# Side-chain swaps in a nanobody against a Paracoccaceae monooxygenase

The target is an antibiotic biosynthesis monooxygenase from Paracoccaceae.

Target sequence: MADILHVIARIKAAPETLEELVASMRIMVAEVRQEPGCLRYDLTQSEDDPTVLVFVEEWASRADWDVHMAGDALARHSARTRPEMVREIEVHALGQIA

Starting nanobody (VHH), numbered sequentially along the chain: QVQLQESGGGLVQPGGSLRLSCAASGFTLIRYTMSWVRQAPGEGREWVSRIIIYIGLKYYADSVKGRFTIARDNVKNTLYLLMDSLKSDDTAVYYCARLKTNNVHSDEADYWGQGTQVTVSS

Structure prediction before any mutation:
């Protein structure tokens, strides 16, 4: 049985640089979707608070996610951005239970 | 049980290099913002570097920028500090710390390692 890894990441962006951050994230999303084992990689935005961004991810295995976390797409995104653009982050790696 | 264990410190000459390691157990690094903090003799603790692991954003104090690199190995659940071009005022005990809150700019840490001594001396 394949153990699909689900990931949710809530990111609270600084409003002053929101559009710049999202532009870089959109580039990264296109790159990550081509990575081995990536089944879903969606960037979503809260309807009530546009500075709240949520990644919804599915990976064929934890090993694939570990490779992604060390991968070039994420590194290029990091190089395009600055720490001041992100205020908060909350990440959950999840197994399906229903 | 959450634990952080630093290693890799030692005595080096000015201009030398060291790699510090911080082995984490009881949690996975990926979910957190991690930092390196140092304390020189008779001084308060000074933030050195941080990494928001999930998005790979790395922060450096001005005093170390361009000379130190924060890195991680998610498989080994280990954080690193690669230190190049060491100077005498880099002499300190170096601690690995896990930030307490979702706020990536907070100075509050909930777990600290025991520290590893770095001494830069001619």

All structures and outcomes here are computed, and none rests on a binding measurement.

## Tyr54→Phe

The CDR2 swap Tyr54→Phe is predicted to weaken binding greatly relative to the starting nanobody, which is the reference until a design improves on it. Tyr54 lies against target Ala9, Phe55, Glu57, Met69, Ile89 and Val91, and hydrogen-bonds to that glutamate. With phenylalanine, the binder has no reliable placement. Only the hydroxyl is removed, which suggests that target Glu57 needs a polar partner in these largely nonpolar surroundings.

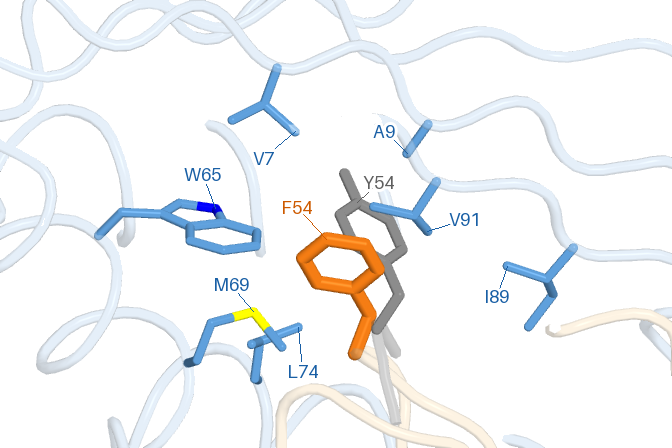
Tyr54→Phe, with the old side chain in gray, the new one in orange, and target residues including Ala9, Met69, Ile89 and Val91 in blue. Dashes in these pictures mark polar contacts in a single prediction; the text follows the consensus of the predictions, so the two can differ.

## Leu57→Asp/Val104→Trp

Leu57→Asp/Val104→Trp is expected to reduce affinity sharply. In the reference, CDR2 Leu57 touches target Ser78, Thr81 and Arg82, while CDR3 Val104 lies along target Val86 to Ile89 and bonds backbone to backbone with Arg87. The design yields no dependable complex. Either a charge replacing leucine or a bulky ring replacing valine could be responsible.

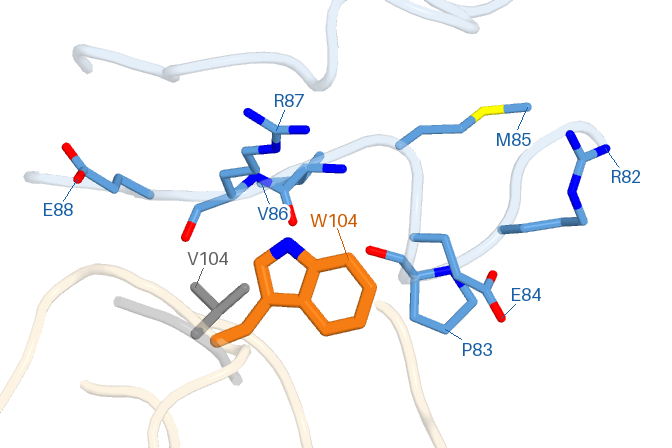
Val104→Trp, overlaid on the reference pose beside target Val86, Arg87 and Glu88.

## Thr33→Met/Asn102→Tyr

For Thr33→Met/Asn102→Tyr, the prediction is much weaker binding. Thr33 in CDR1 only grazes target Ile89. Asn102 in CDR3 pairs its backbone with that isoleucine and also contacts target Glu90. Enlarging both side chains may crowd this strand, but the binder's position becomes too uncertain to check this or to blame either swap.

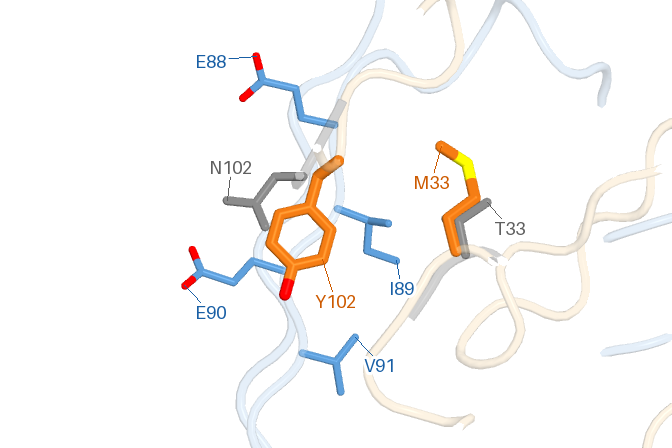
Thr33→Met/Asn102→Tyr beside target Glu88, Ile89, Glu90 and Val91.

## Tyr54→Asp/Leu57→Ile

The CDR2 pair Tyr54→Asp/Leu57→Ile is predicted to weaken binding severely. No credible bound arrangement emerges. Aspartate gives up the tyrosine ring's broad packing and would bring a negative charge toward target Glu57. That is a plausible cause, although the isoleucine near target Thr81 and Arg82 may contribute.

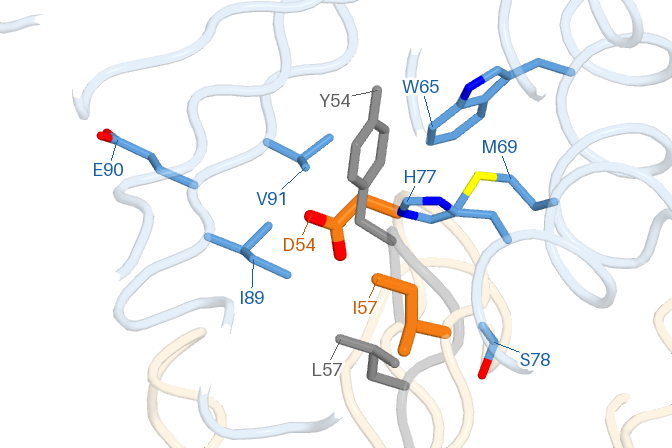
Tyr54→Asp/Leu57→Ile with target Met69, Ser78, Ile89 and Val91.

## Ile30→Leu/Leu57→Ile

With Ile30→Leu/Leu57→Ile, affinity is expected to fall. In CDR1, Leu30 retains the contacts with target Trp65 and Met69. Binder Ile57 keeps target Thr81 and Arg82 but trades Ser78 for Pro83. Both swaps preserve size and hydrophobicity, so side-chain shape probably matters at one or both sites.

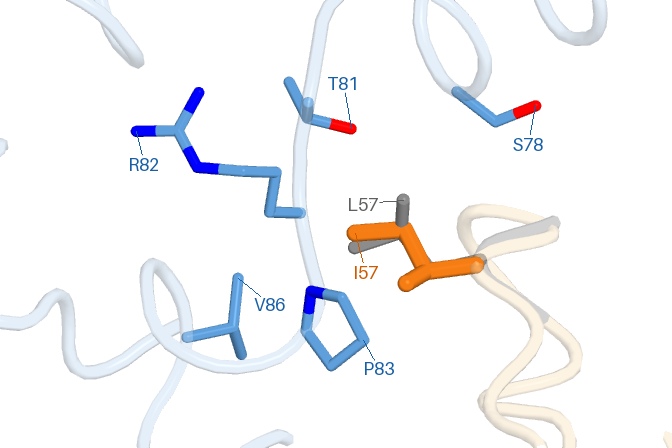
Leu57→Ile near target Ser78, Thr81, Arg82 and Pro83.

## Leu57→Gln/Asn103→Asp

Leu57→Gln/Asn103→Asp is predicted to weaken binding. Binder Gln57 hydrogen-bonds to the backbone of target Thr81 and rests on Arg82 and Pro83. In CDR3, Asp103 stays at the fringe of target Arg87 and Glu88, like the asparagine it replaces.

Elsewhere, binder Ile53 gains contact with target Ile89 and Val91, and Tyr54 bonds to target Tyr41. However, binder Ile52 and Ile55 lose target Ile89 and Val86, respectively, and framework Arg72 loses its bond to the target Met69 backbone. The new contacts apparently do not compensate for this rearrangement.

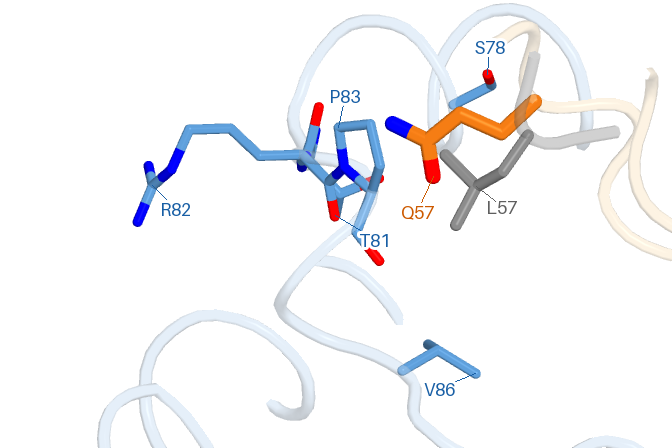
Leu57→Gln beside target Thr81, Arg82 and Pro83.

## Ile55→Glu/Tyr59→Ala

Ile55→Glu/Tyr59→Ala brings a large drop in expected affinity. In the reference, these CDR2 residues cover target loop residues Val86 and Pro83, respectively. The design cannot be placed with confidence, possibly because one nonpolar contact becomes charged while the other loses its ring.

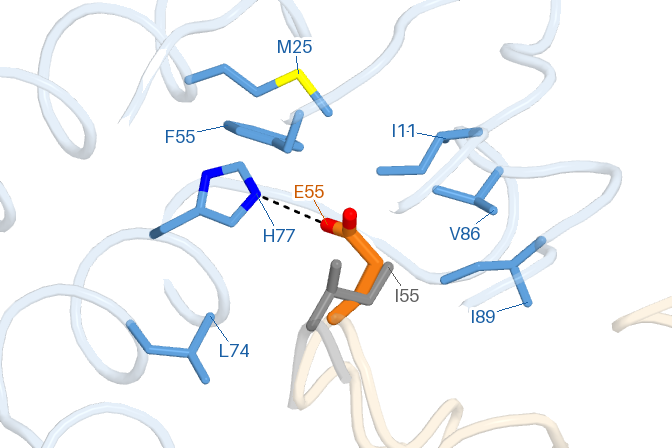
Ile55→Glu among target Leu74, Val86 and Ile89.

## Asn102→Val

On its own, Asn102→Val is predicted to weaken binding greatly. The asparagine bonds to target Ile89 through its backbone, which valine could in principle also do, yet no reliable complex results. Branching close to the main chain may disturb this part of CDR3, but the contacts do not establish a cause.

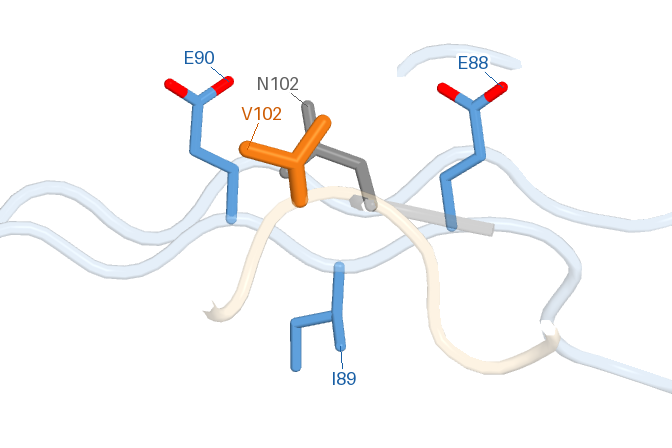
Asn102→Val next to target Glu88, Ile89 and Glu90.

## Arg31→Thr

The CDR1 swap Arg31→Thr is predicted to strengthen binding, and this design becomes the reference. Arg31 hydrogen-bonds to the backbone of target Val91, whereas Thr31 packs against that residue. A short, neutral side chain may cost less to immobilize and strip of water than a long, charged one, outweighing the lost bond.

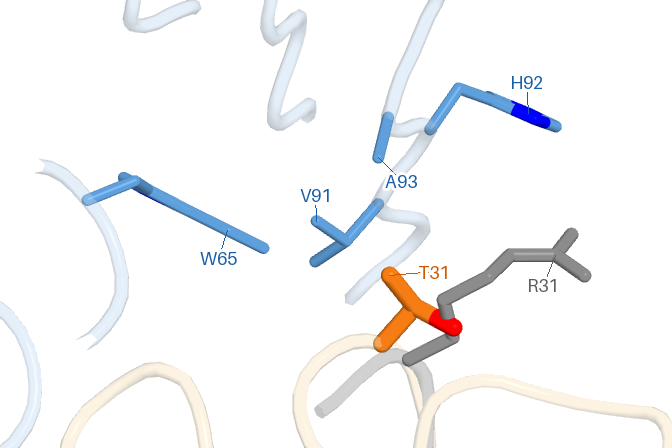
Arg31→Thr with target Trp65, Val91, His92 and Ala93.

## Asn103→Arg

Asn103→Arg is expected to reduce affinity relative to the new reference and is not kept. Where the asparagine only brushes target Arg87 and Glu88, the arginine lies against Glu88 and forms a salt bridge with it. Binder Tyr54 and Ile55 also gain contacts with target Trp65 and Ile89, respectively. These gains leave the outcome unexplained, and show that an added salt bridge need not improve a design.

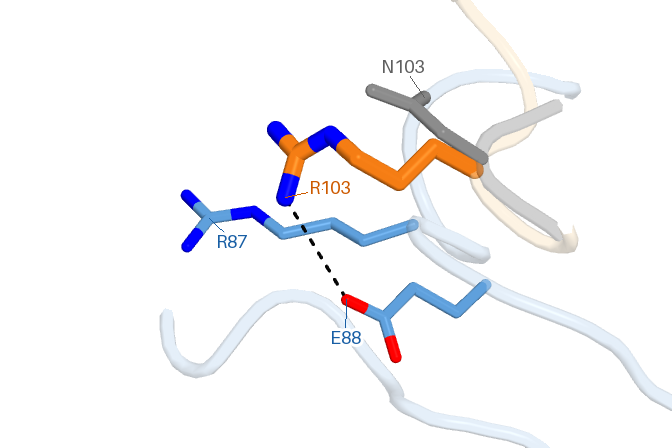
Asn103→Arg beside target Arg87 and Glu88.

## Asn102→Trp

Asn102→Trp leaves predicted binding essentially unchanged, so the reference stands. Trp102 preserves the backbone bond to target Ile89 but loses the packing against Ile89 and Glu90, and binder Val104 loses contact with target Glu88. The position evidently has room for a large ring, although this one brings no benefit.

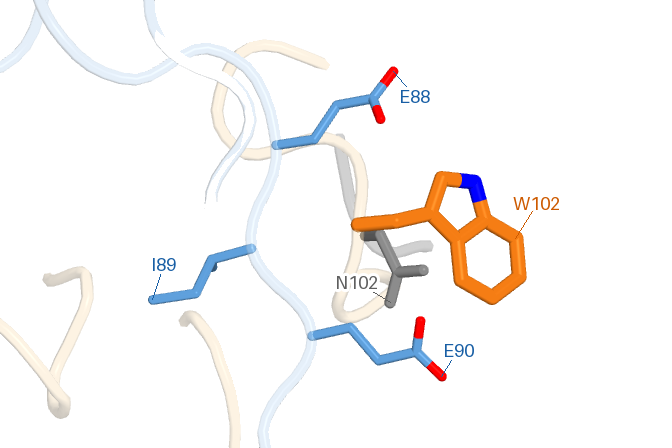
Asn102→Trp alongside target Glu88, Ile89 and Glu90.

## Thr33→Asn/Asn102→Asp

Thr33→Asn/Asn102→Asp is expected to reduce affinity steeply. The binder finds no trustworthy position on the target. Asp102 would sit near target Glu88 and Glu90, making charge repulsion a reasonable inference. However, both designs that alter binder Thr33 fare very poorly, so that residue may matter despite its marginal contact.

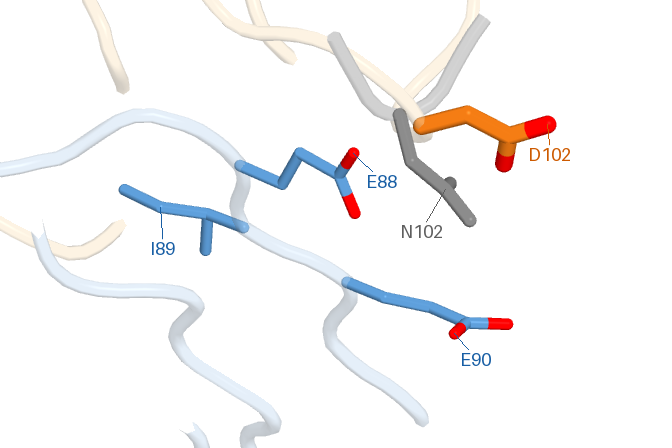
Asn102→Asp near target Glu88, Ile89 and Glu90.

## Ile30→Asn/Asn102→Phe

Together, Ile30→Asn/Asn102→Phe are expected to enhance affinity, and both join Thr31 in the reference. Asn30 still lies against target Trp65 and Met69 and adds a hydrogen bond to Asp66, so its amide appears to suit this partly polar helix surface. Phe102 keeps the backbone bond to target Ile89 and, unlike tryptophan, the packing against Ile89 and Glu90. Binder Val104 again loses target Glu88. Neither swap is tested alone, so the gain belongs to the pair.

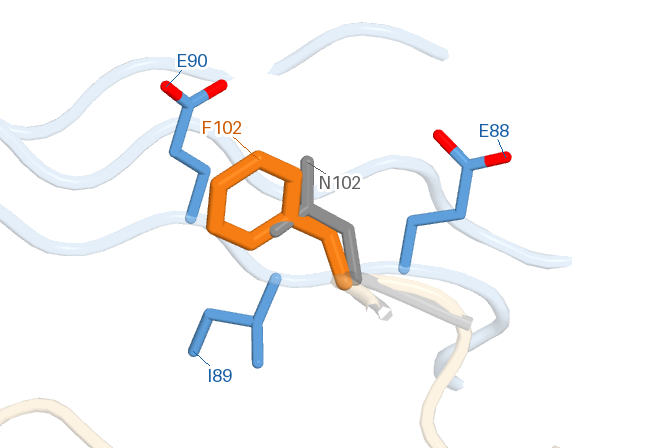
Asn102→Phe with target Glu88, Ile89 and Glu90.

## Thr101→Ile/Asn103→Arg

The CDR3 pair Thr101→Ile/Asn103→Arg is predicted to strengthen binding and is carried forward. Thr101 has no lasting target contact, whereas Ile101 rests on target Glu90. Arg103 again forms a salt bridge with target Glu88, and binder Lys100 gains a hydrogen bond to the target Val91 backbone.

Arg103 alone is unfavorable in the earlier reference. Here Ile101 may outweigh its cost, or the altered surroundings, including binder Phe102, may make it useful. These designs cannot distinguish the two explanations.

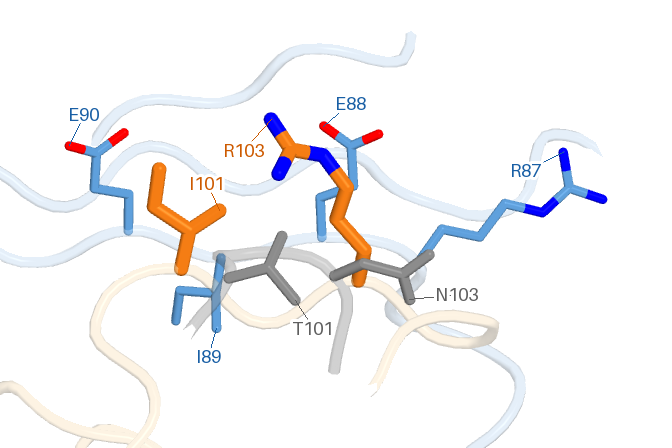
Thr101→Ile/Asn103→Arg along target Arg87, Glu88, Ile89 and Glu90.

## Ile55→Glu/Tyr59→Arg

With Ile55→Glu/Tyr59→Arg, binding is predicted to weaken greatly. In the current reference, Ile55 touches target Val86 and bonds through its own backbone to target Ser78. Tyr59 rests on target Pro83 and hydrogen-bonds to the backbones of Pro83 and Val86. Neither design containing Glu55 gives a convincing complex, which suggests that charge is poorly tolerated there, but both also remove Tyr59.

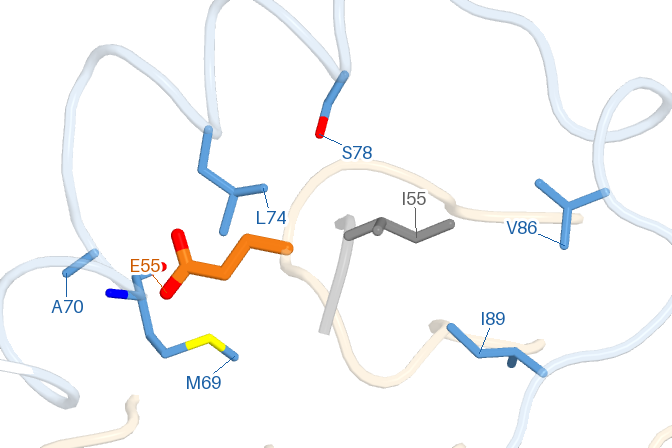
Ile55→Glu, superimposed on the reference pose near target Leu74, Ser78, Val86 and Ile89.

## Lys100→Tyr

The CDR3 swap Lys100→Tyr is expected to reduce affinity, so lysine stays. Both side chains contact target His92, but tyrosine hydrogen-bonds to that histidine in place of the target Val91 backbone. The bond to the main chain may hold CDR3 more firmly than one to a mobile side chain.

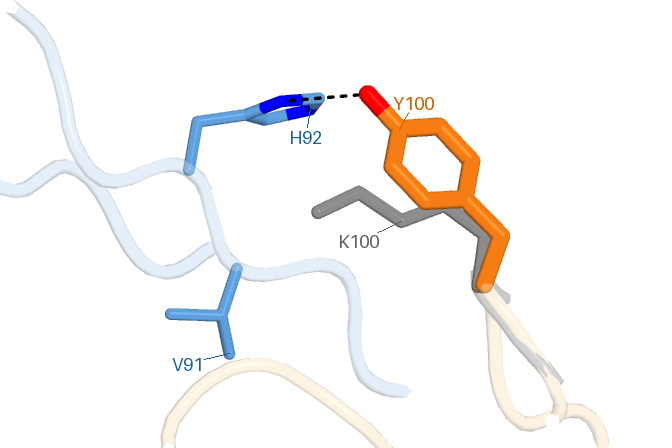
Lys100→Tyr beside target Val91 and His92.

## The best design and what the target favors

The best design carries Ile30→Asn/Arg31→Thr/Thr101→Ile/Asn102→Phe/Asn103→Arg. It is predicted to bind far more strongly than the starting nanobody, and its interface is modelled with confidence.

Final sequence: QVQLQESGGGLVQPGGSLRLSCAASGFTLNTYTMSWVRQAPGEGREWVSRIIIYIGLKYYADSVKGRFTIARDNVKNTLYLLMDSLKSDDTAVYYCARLKIFRVHSDEADYWGQGTQVTVSS

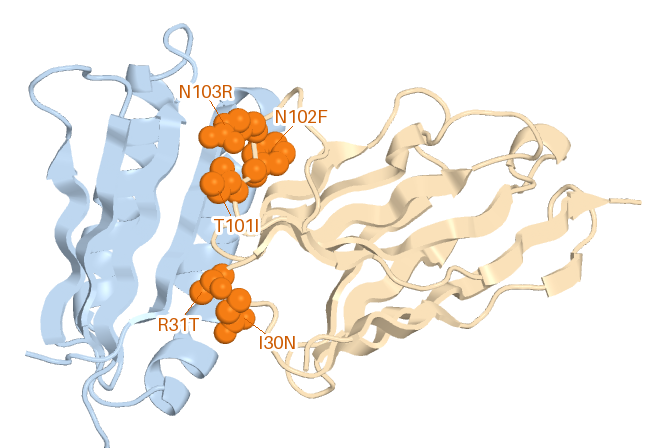
The whole final complex, with the target in pale blue, the binder in pale orange and the side chains that differ from the start as orange spheres.

The predictions favor a CDR2 built around Tyr54, with its ring among nonpolar target residues and its hydroxyl paired with target Glu57. Beside it, they favor retaining hydrophobic Ile55 and Leu57 and aromatic Tyr59 against the target loop from Thr81 to Val86, although these positions are changed only in paired swaps. In CDR1, they favor compact polar residues: Asn30 by target Asp66 and Thr31 by target Val91.

The favored CDR3 runs along the target strand from Arg87 to His92, with backbone bonds from binder Phe102 and Val104. Lys100 reaches the target backbone, Ile101 adds packing, and Arg103 pairs with target Glu88, though the arginine is supported only in combination.

The predictions argue against removing the Tyr54 hydroxyl, or placing valine at binder position 102 or tyrosine at 100. Acidic residues at binder positions 54, 55, 57, 102 and 103 also appear only in designs predicted to bind more weakly, always alongside a second swap.